User: The target is LolD, the ATP-binding protein of the bacterial lipoprotein-releasing system: MITTKNLTKIYSAGTPVRALDALTLEVAAGSFVAITGPSGSGKSTLLNIIGTLDAPSSGQVWVDGVEVSTLRGDALADFRRARIGFVFQMFHLAPALTALENVMLPLLPYRRGLPFRLEERGAELLEMVDLHARMQHLPGQLSGGEQQRVAIARALINTPRIILADEPTGNLDSQAGAEIVALLRQLNLQRGVTILISTHNEALARAADRTIRLRDGRLV

The starting minibinder has 63 residues: MKDFSNLSKEEAIELYKEYIKVIKEVFKKPYDEDIDLKNYTKEELAKMVAFLDLNFGQILSRR

Structure prediction before any mutation:
Amino acid sequence: MITTKNLTKIYSAGTPVRALDALTLEVAAGSFVAITGPSGSGKSTLLNIIGTLDAPSSGQVWVDGVEVSTLRGDALADFRRARIGFVFQMFHLAPALTALENVMLPLLPYRRGLPFRLEERGAELLEMVDLHARMQHLPGQLSGGEQQRVAIARALINTPRIILADEPTGNLDSQAGAEIVALLRQLNLQRGVTILISTHNEALARAADRTIRLRDGRLV
Amino acid sequence: MKDFSNLSKEEAIELYKEYIKVIKEVFKKPYDEDIDLKNYTKEELAKMVAFLDLNFGQILSRR
């Protein structure tokens, strides 16, 4: 599902920072994998590059059998939209949009060409995450756990091969966080979706099939 | 994904509103300016706008 070879990322503004240092790793399809490490270890950088939200400085990245490190422009955007779902610590829900509208957002520009009715798919996904009764609510009317359930439904809207979750419980209390982990595990088991989670929570890391540990941009 | 962390809070709010206006037109719903963004940090707004741009940037640039 995911392969990197000598993946390096350098941020050159001011003092150069080698955020990732020659990472070579593999993630099997259908697995639930945790990336752990201290703040600044490269976890978010790694997820962003695998997710094609940022480019490597050097090295190669394959996602779902495609070398994404060579994709550019529309081909890259099309691949990302088709194959990758994102879950973020801060949710990134648009406050002026309802839960349903937020779920529809990644496919909204392409609505006319879809082989399904986007609103119906969004409602079905919100039902799957136990939020059908709150479809018309704004994010400000939802708890953090409810907002993350909306974000998970949004990540699923185009039936991705992989979900990348960056600190998905970081803004949640322990009970709400446990529920989000259980939901992600259920999706992994029932839908076979590959899930890669960054976290500093060791209890969450122990629940994964495998743990990848980072320190100072290197595997440890 | 574009990095909007160099925007002021006011600039991030303005860009957010531009995206919301376009999105509401696509939904054929009225634009509602009542949403209070005061409690969002500059960082939260910048990341939220980056996500909107990721999904809608091409549509906005063609208008």

Where do they meet?

Reply: The binder's two helices and connecting loop cover a largely nonpolar target surface, including Ala94 to Leu97, Leu105, Leu108 and Pro109. The target also offers polar groups at Asp74, Arg80, His92, Glu101 and Arg154. All structures and outcomes here come from predicting and comparing interfaces, not from measurement. Each mutant is compared with the parent sequence, the best design up to that point.

User: What happens with Met1 to Asp, Leu54 to Glu and Phe56 to Val in the binder?

Reply: Computed binding goes down. Glu54 forms a salt bridge with target Arg80, but binder positions 1 and 54 both let go of target Leu53. Val56 keeps the partners of Phe56. The new charge pair may not repay the lost packing, though no change is tested alone.

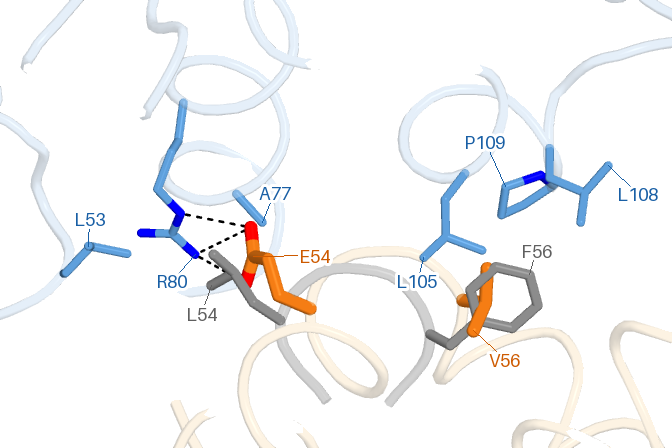
Phe56 to Val and Leu54 to Glu, with old side chains gray, new ones orange, and target residues including Leu53, Arg80 and Leu108 blue. Throughout, dashed lines are the polar contacts of just the one model drawn; the text follows the consensus of the predictions, so the two can differ.

User: And Asn55 to Thr?

Reply: It lowers computed binding. Both side chains rest against target Pro106, so the contacts do not explain the drop.

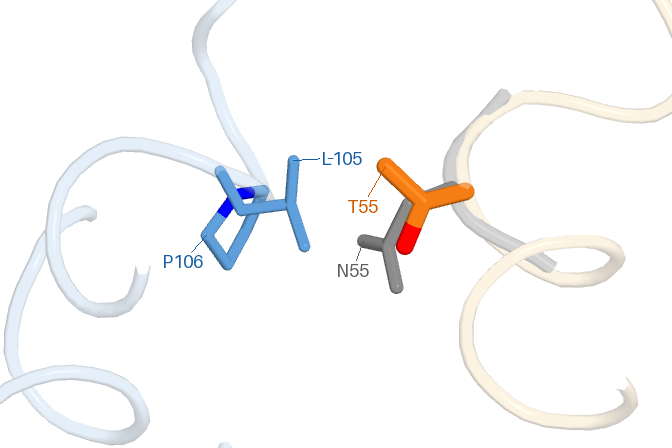
Asn55 to Thr beside target Leu105 and Pro106.

User: What about Lys21 to Glu, Lys47 to Asp, Leu54 to Ile and Asn55 to Ala?

Reply: Computed binding falls sharply. In the parent sequence, Lys47 meets target His92, Leu54 meets target Leu53 and Arg80, and Asn55 meets target Pro106, while Lys21 has no stable partner. The mutant cannot be placed reliably on the target, so the cause stays open.

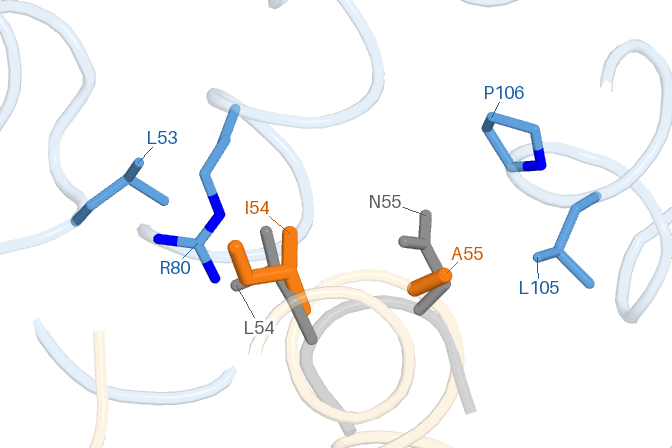
Leu54 to Ile and Asn55 to Ala near target Leu53, Arg80 and Pro106.

User: How about Ile23 to Tyr, Leu52 to Val, Leu54 to Glu and Phe56 to Tyr?

Reply: Computed binding goes far down, and no trustworthy arrangement of the complex emerges. Binder Ile23 and Phe56 originally share target Leu105, which binder Leu52 grazes. Two tyrosines might crowd that nonpolar patch, but the four changes cannot be separated.

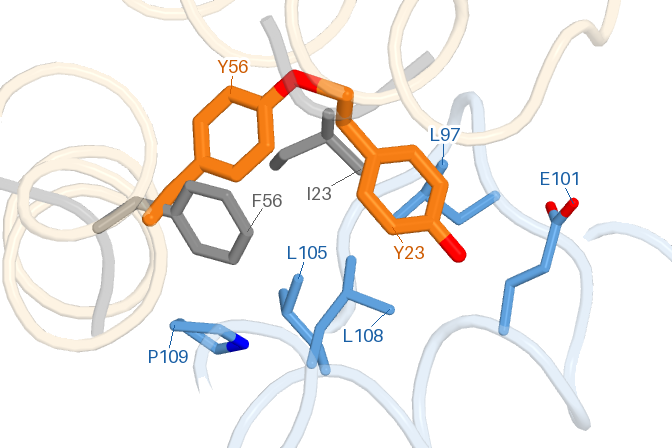
Ile23 to Tyr and Phe56 to Tyr near target Leu97, Leu105 and Leu108.

User: What do Lys24 to Thr, Lys47 to Ser, Met48 to Thr and Leu54 to Gln do?

Reply: They send computed binding steeply down. Binder position 24 loses its salt bridge to target Glu101 and its hold on Ala96 and Leu97. Thr48 no longer reaches target Pro95, and Gln54 only brushes target Leu53 and Arg80. A new hydrogen bond from Ser47 to target His92 seems too little compensation.

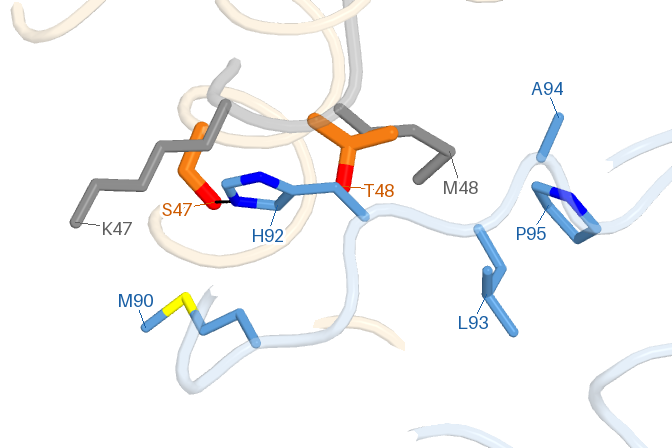
Met48 to Thr and Lys47 to Ser near target His92 and Pro95.

User: And Lys47 to Gly alone?

Reply: Computed binding goes up, and this mutant becomes the parent sequence. Lysine lies against target His92, whereas glycine hardly reaches it, and binder Met1 gains contact with target Phe88. Glycine usually destabilizes a helix, but removing the side chain here may let the binder settle better.

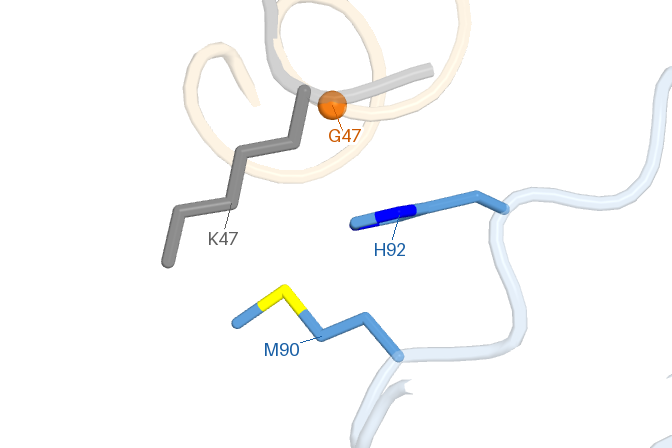
Lys47 to Gly beside target Met90 and His92.

User: What about Gly47 to Leu?

Reply: There is a large drop in computed binding, although leucine adds packing against target Met90 and His92. Extra contact need not help: a side chain here may prop the surfaces apart.

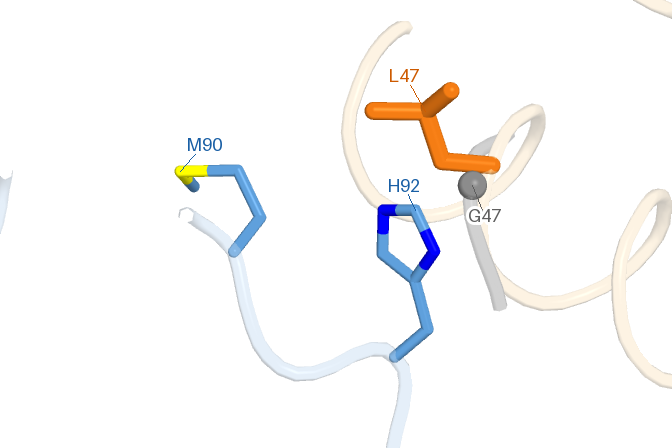
Gly47 to Leu beside target Met90 and His92.

User: How do Ile35 to Phe, Gly47 to Glu and Asn55 to Ala fare?

Reply: Computed binding drops a long way. Phe35 still meets target Pro95 and Ala96, Glu47 hydrogen-bonds to target His92, and Ala55 leaves target Pro106. Binder Arg62 gains a salt bridge to target Asp74, while binder Met1 loses its packing. The result fits crowding at position 47 without isolating it.

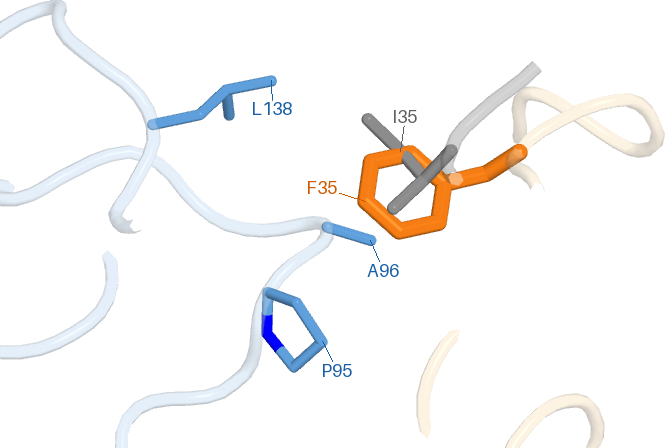
Ile35 to Phe near target Pro95, Ala96 and Leu138.

User: What does Phe51 to Asp do?

Reply: It takes computed binding sharply down. The ring spans target Phe88, His92, Leu105 and Arg154. Aspartate keeps His92 and forms a salt bridge with Arg154 but loses the two nonpolar partners, and binder Tyr16 loses its hydrogen bond to target Ala96. Charge pairing apparently cannot replace the ring's broad packing.

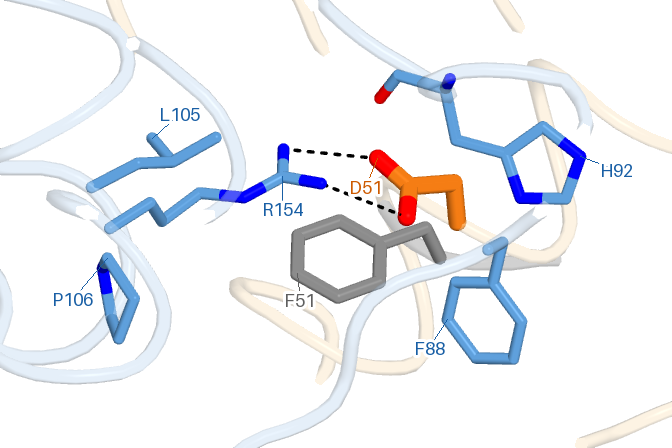
Phe51 to Asp among target Phe88, His92, Leu105 and Arg154.

User: And Leu37 to Arg, Leu52 to His and Phe56 to Arg?

Reply: Computed binding falls heavily, leaving the binder's placement uncertain. The old side chains cover target Pro95, Leu105, Leu108 and Pro109. Polar or charged replacements probably suit this oily surface poorly, since burying them strips away water.

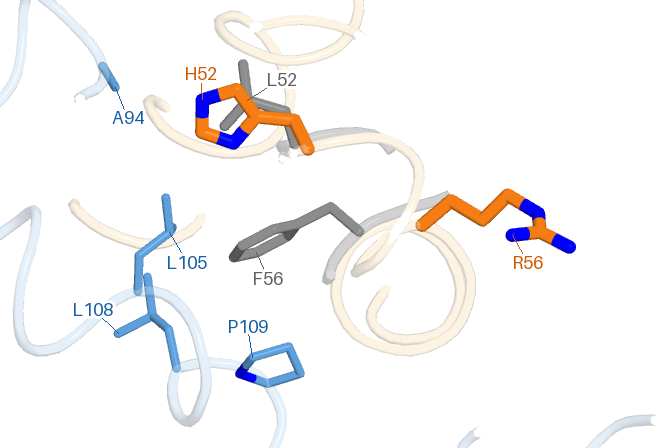
Phe56 to Arg and Leu52 to His near target Leu105, Leu108 and Pro109.

User: What about Tyr40 to Arg, Glu43 to Arg and Met48 to Leu?

Reply: Computed binding stays about level, so the parent sequence stands. Leu48 preserves methionine's contacts with target His92 and Pro95, position 43 skims target Met90 either way, and Arg40 loosens from target Pro95. Some packing also disappears at binder Met1 and Phe51; the effects may be small or may offset one another.

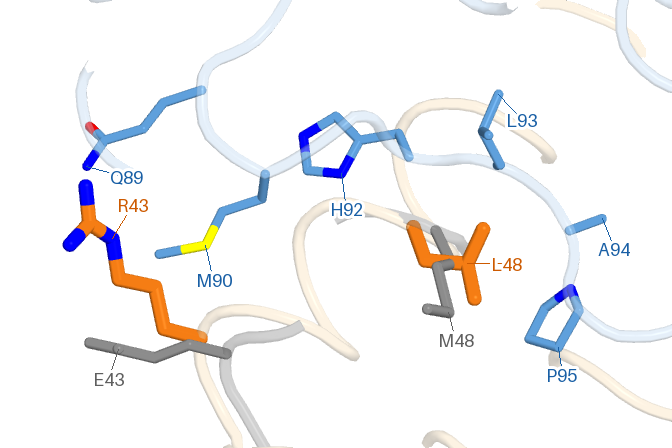
Met48 to Leu and Glu43 to Arg near target Met90, His92 and Pro95.

User: How about Val26 to Phe, Glu43 to Phe and Phe56 to Val?

Reply: Computed binding is essentially unchanged, and these changes are not kept. Val56 gives up target Leu105 and Leu108, while Phe26 reaches target Pro109 as well as Leu108. Phe43 finds no lasting partner. One ring may be making up for the other on the same patch.

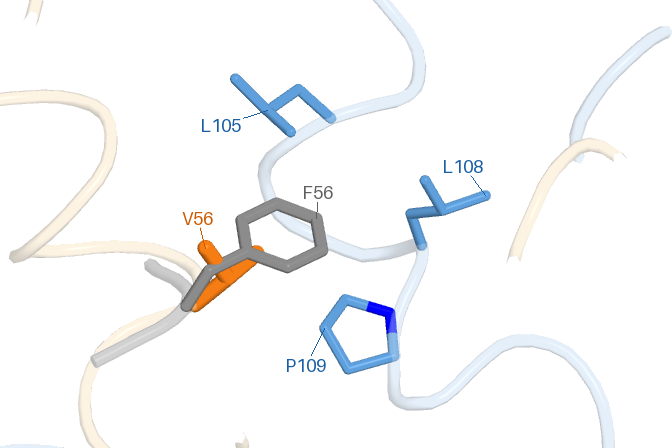
Phe56 to Val beside target Leu105, Leu108 and Pro109.

User: What comes of Phe27 to Met, Ile35 to Val and Phe51 to Tyr?

Reply: Computed binding rises, and all three enter the parent sequence. Tyr51 retains the ring's packing and adds a hydrogen bond to target Arg154. Met27 keeps target Glu101 and Leu108 but leaves Met104, and Val35 still covers target Pro95 and Ala96. The new bond may contribute, though this mutant cannot assign the credit.

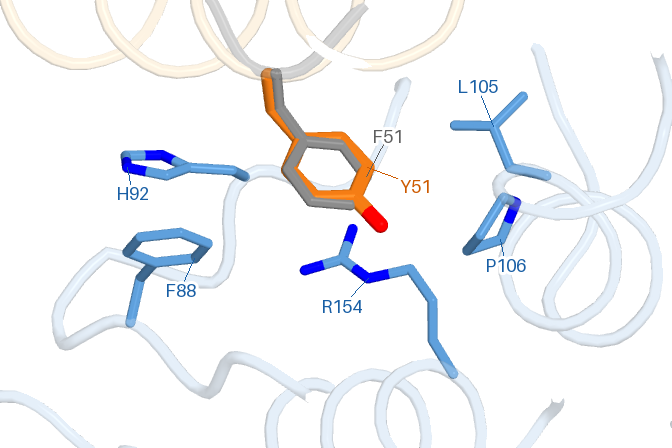
Phe51 to Tyr among target Phe88, His92, Leu105 and Arg154.

User: And Tyr16 to Phe, Ile23 to Val, Asp34 to Asn and Ile59 to Leu?

Reply: Computed binding goes up, making this the parent sequence. Phe16 packs against target Ala96 in place of tyrosine's hydrogen bond to that backbone. Asn34 now supplies such a bond, plausibly because its amide can donate a hydrogen where aspartate cannot. Val23 and Leu59 keep their predecessors' partners. The gain belongs to the four together.

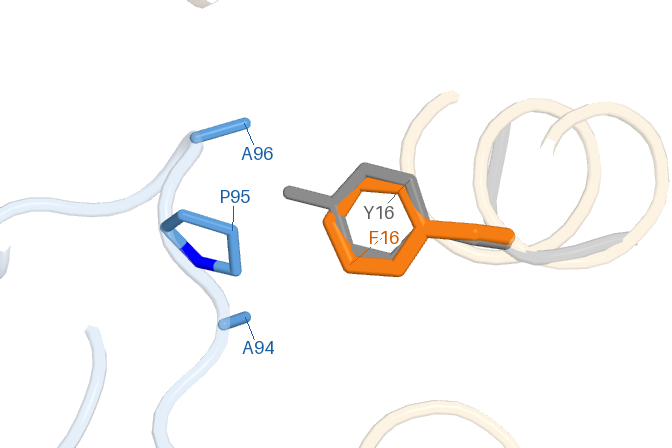
Tyr16 to Phe beside target Ala94, Pro95 and Ala96.

User: What does Leu54 to Arg do?

Reply: Computed binding goes down steeply. Arginine still touches target Leu53, but binder Met1 and Asn34 lose their hydrogen bonds to the target backbone. Repulsion from nearby target Arg80 is possible, although mutants carrying Glu, Gln or Ile here alongside other changes also decline, so leucine's fit may matter more than charge.

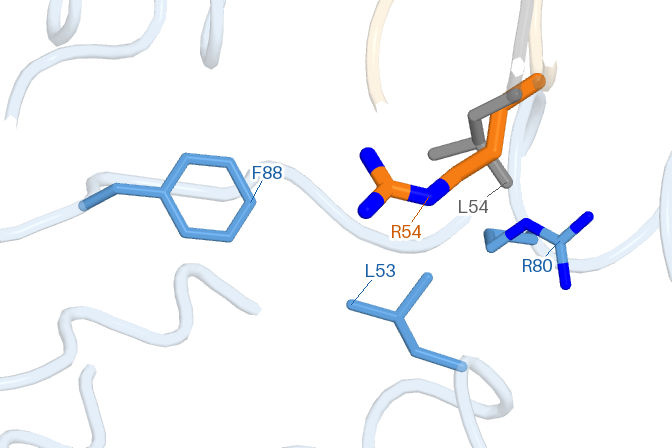
Leu54 to Arg near target Leu53, Arg80 and Phe88.

User: What about Ile20 to Thr?

Reply: That brings computed binding down. Isoleucine covers target Ala96 and Leu97, whereas the smaller, more polar threonine only grazes Ala96. This spot seems to need nonpolar bulk.

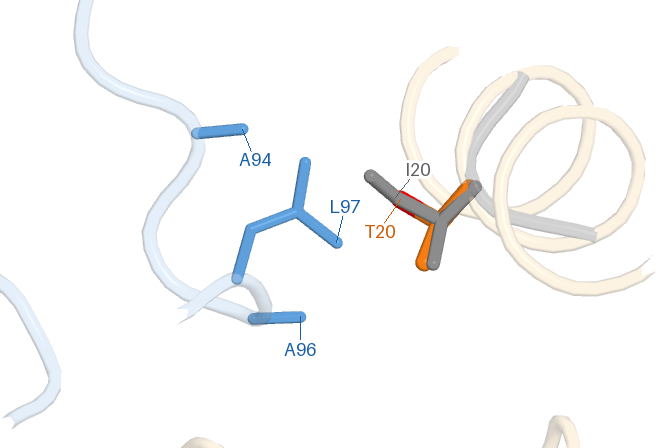
Ile20 to Thr beside target Ala94, Ala96 and Leu97.

User: And Met27 to Phe?

Reply: Computed binding falls by a large margin. The ring regains target Met104 and binder Lys24 bonds to target Ala96 again, but binder Asn34 loses Ala96 and binder Glu43 loses target Met90. This single reversal shows that the predictions prefer methionine in this background, perhaps because a flexible chain fits without shifting the binder.

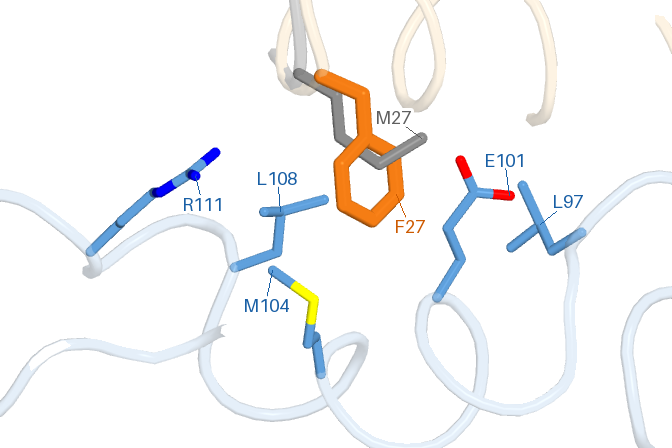
Met27 to Phe near target Glu101, Met104 and Leu108.

User: Which design is best overall?

Reply: It carries Tyr16 to Phe, Ile23 to Val, Phe27 to Met, Asp34 to Asn, Ile35 to Val, Lys47 to Gly, Phe51 to Tyr and Ile59 to Leu. Its computed binding is far above the start's, and its interface is confidently predicted. Its sequence is: MKDFSNLSKEEAIELFKEYIKVVKEVMKKPYDENVDLKNYTKEELAGMVAYLDLNFGQLLSRR

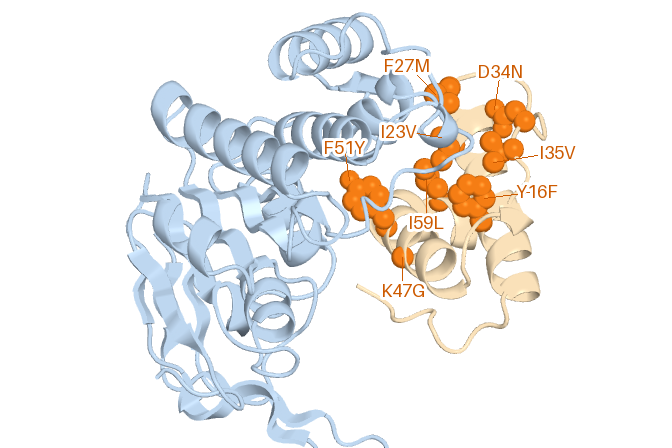
The final complex, with the target pale blue, the binder pale orange and side chains that differ from the start as orange spheres.

User: So what does this target want from a binder?

Reply: The predictions favor nonpolar cover over two patches. Binder Phe16, Ile20, Val23, Val35 and Met48 cover target Ala94 to Leu97, while binder Val26, Met27, Leu52, Phe56 and Leu59 cover target Leu105, Leu108 and Pro109. Single changes give the clearest support for an aromatic ring at binder position 51, glycine at 47, flexible methionine at 27, isoleucine at 20 and leucine at 54, and they favor asparagine over threonine at 55.

Polar links accompany that packing, though none is tested in isolation: binder Tyr51 to target Arg154, binder Asn34 to the backbone of target Ala96, binder Lys29 to target Glu101, and binder Gln58 to target Asp74. The predictions argue against adding bulk at binder position 47, putting charges on the nonpolar patches, and trading a well-packed side chain for a salt bridge.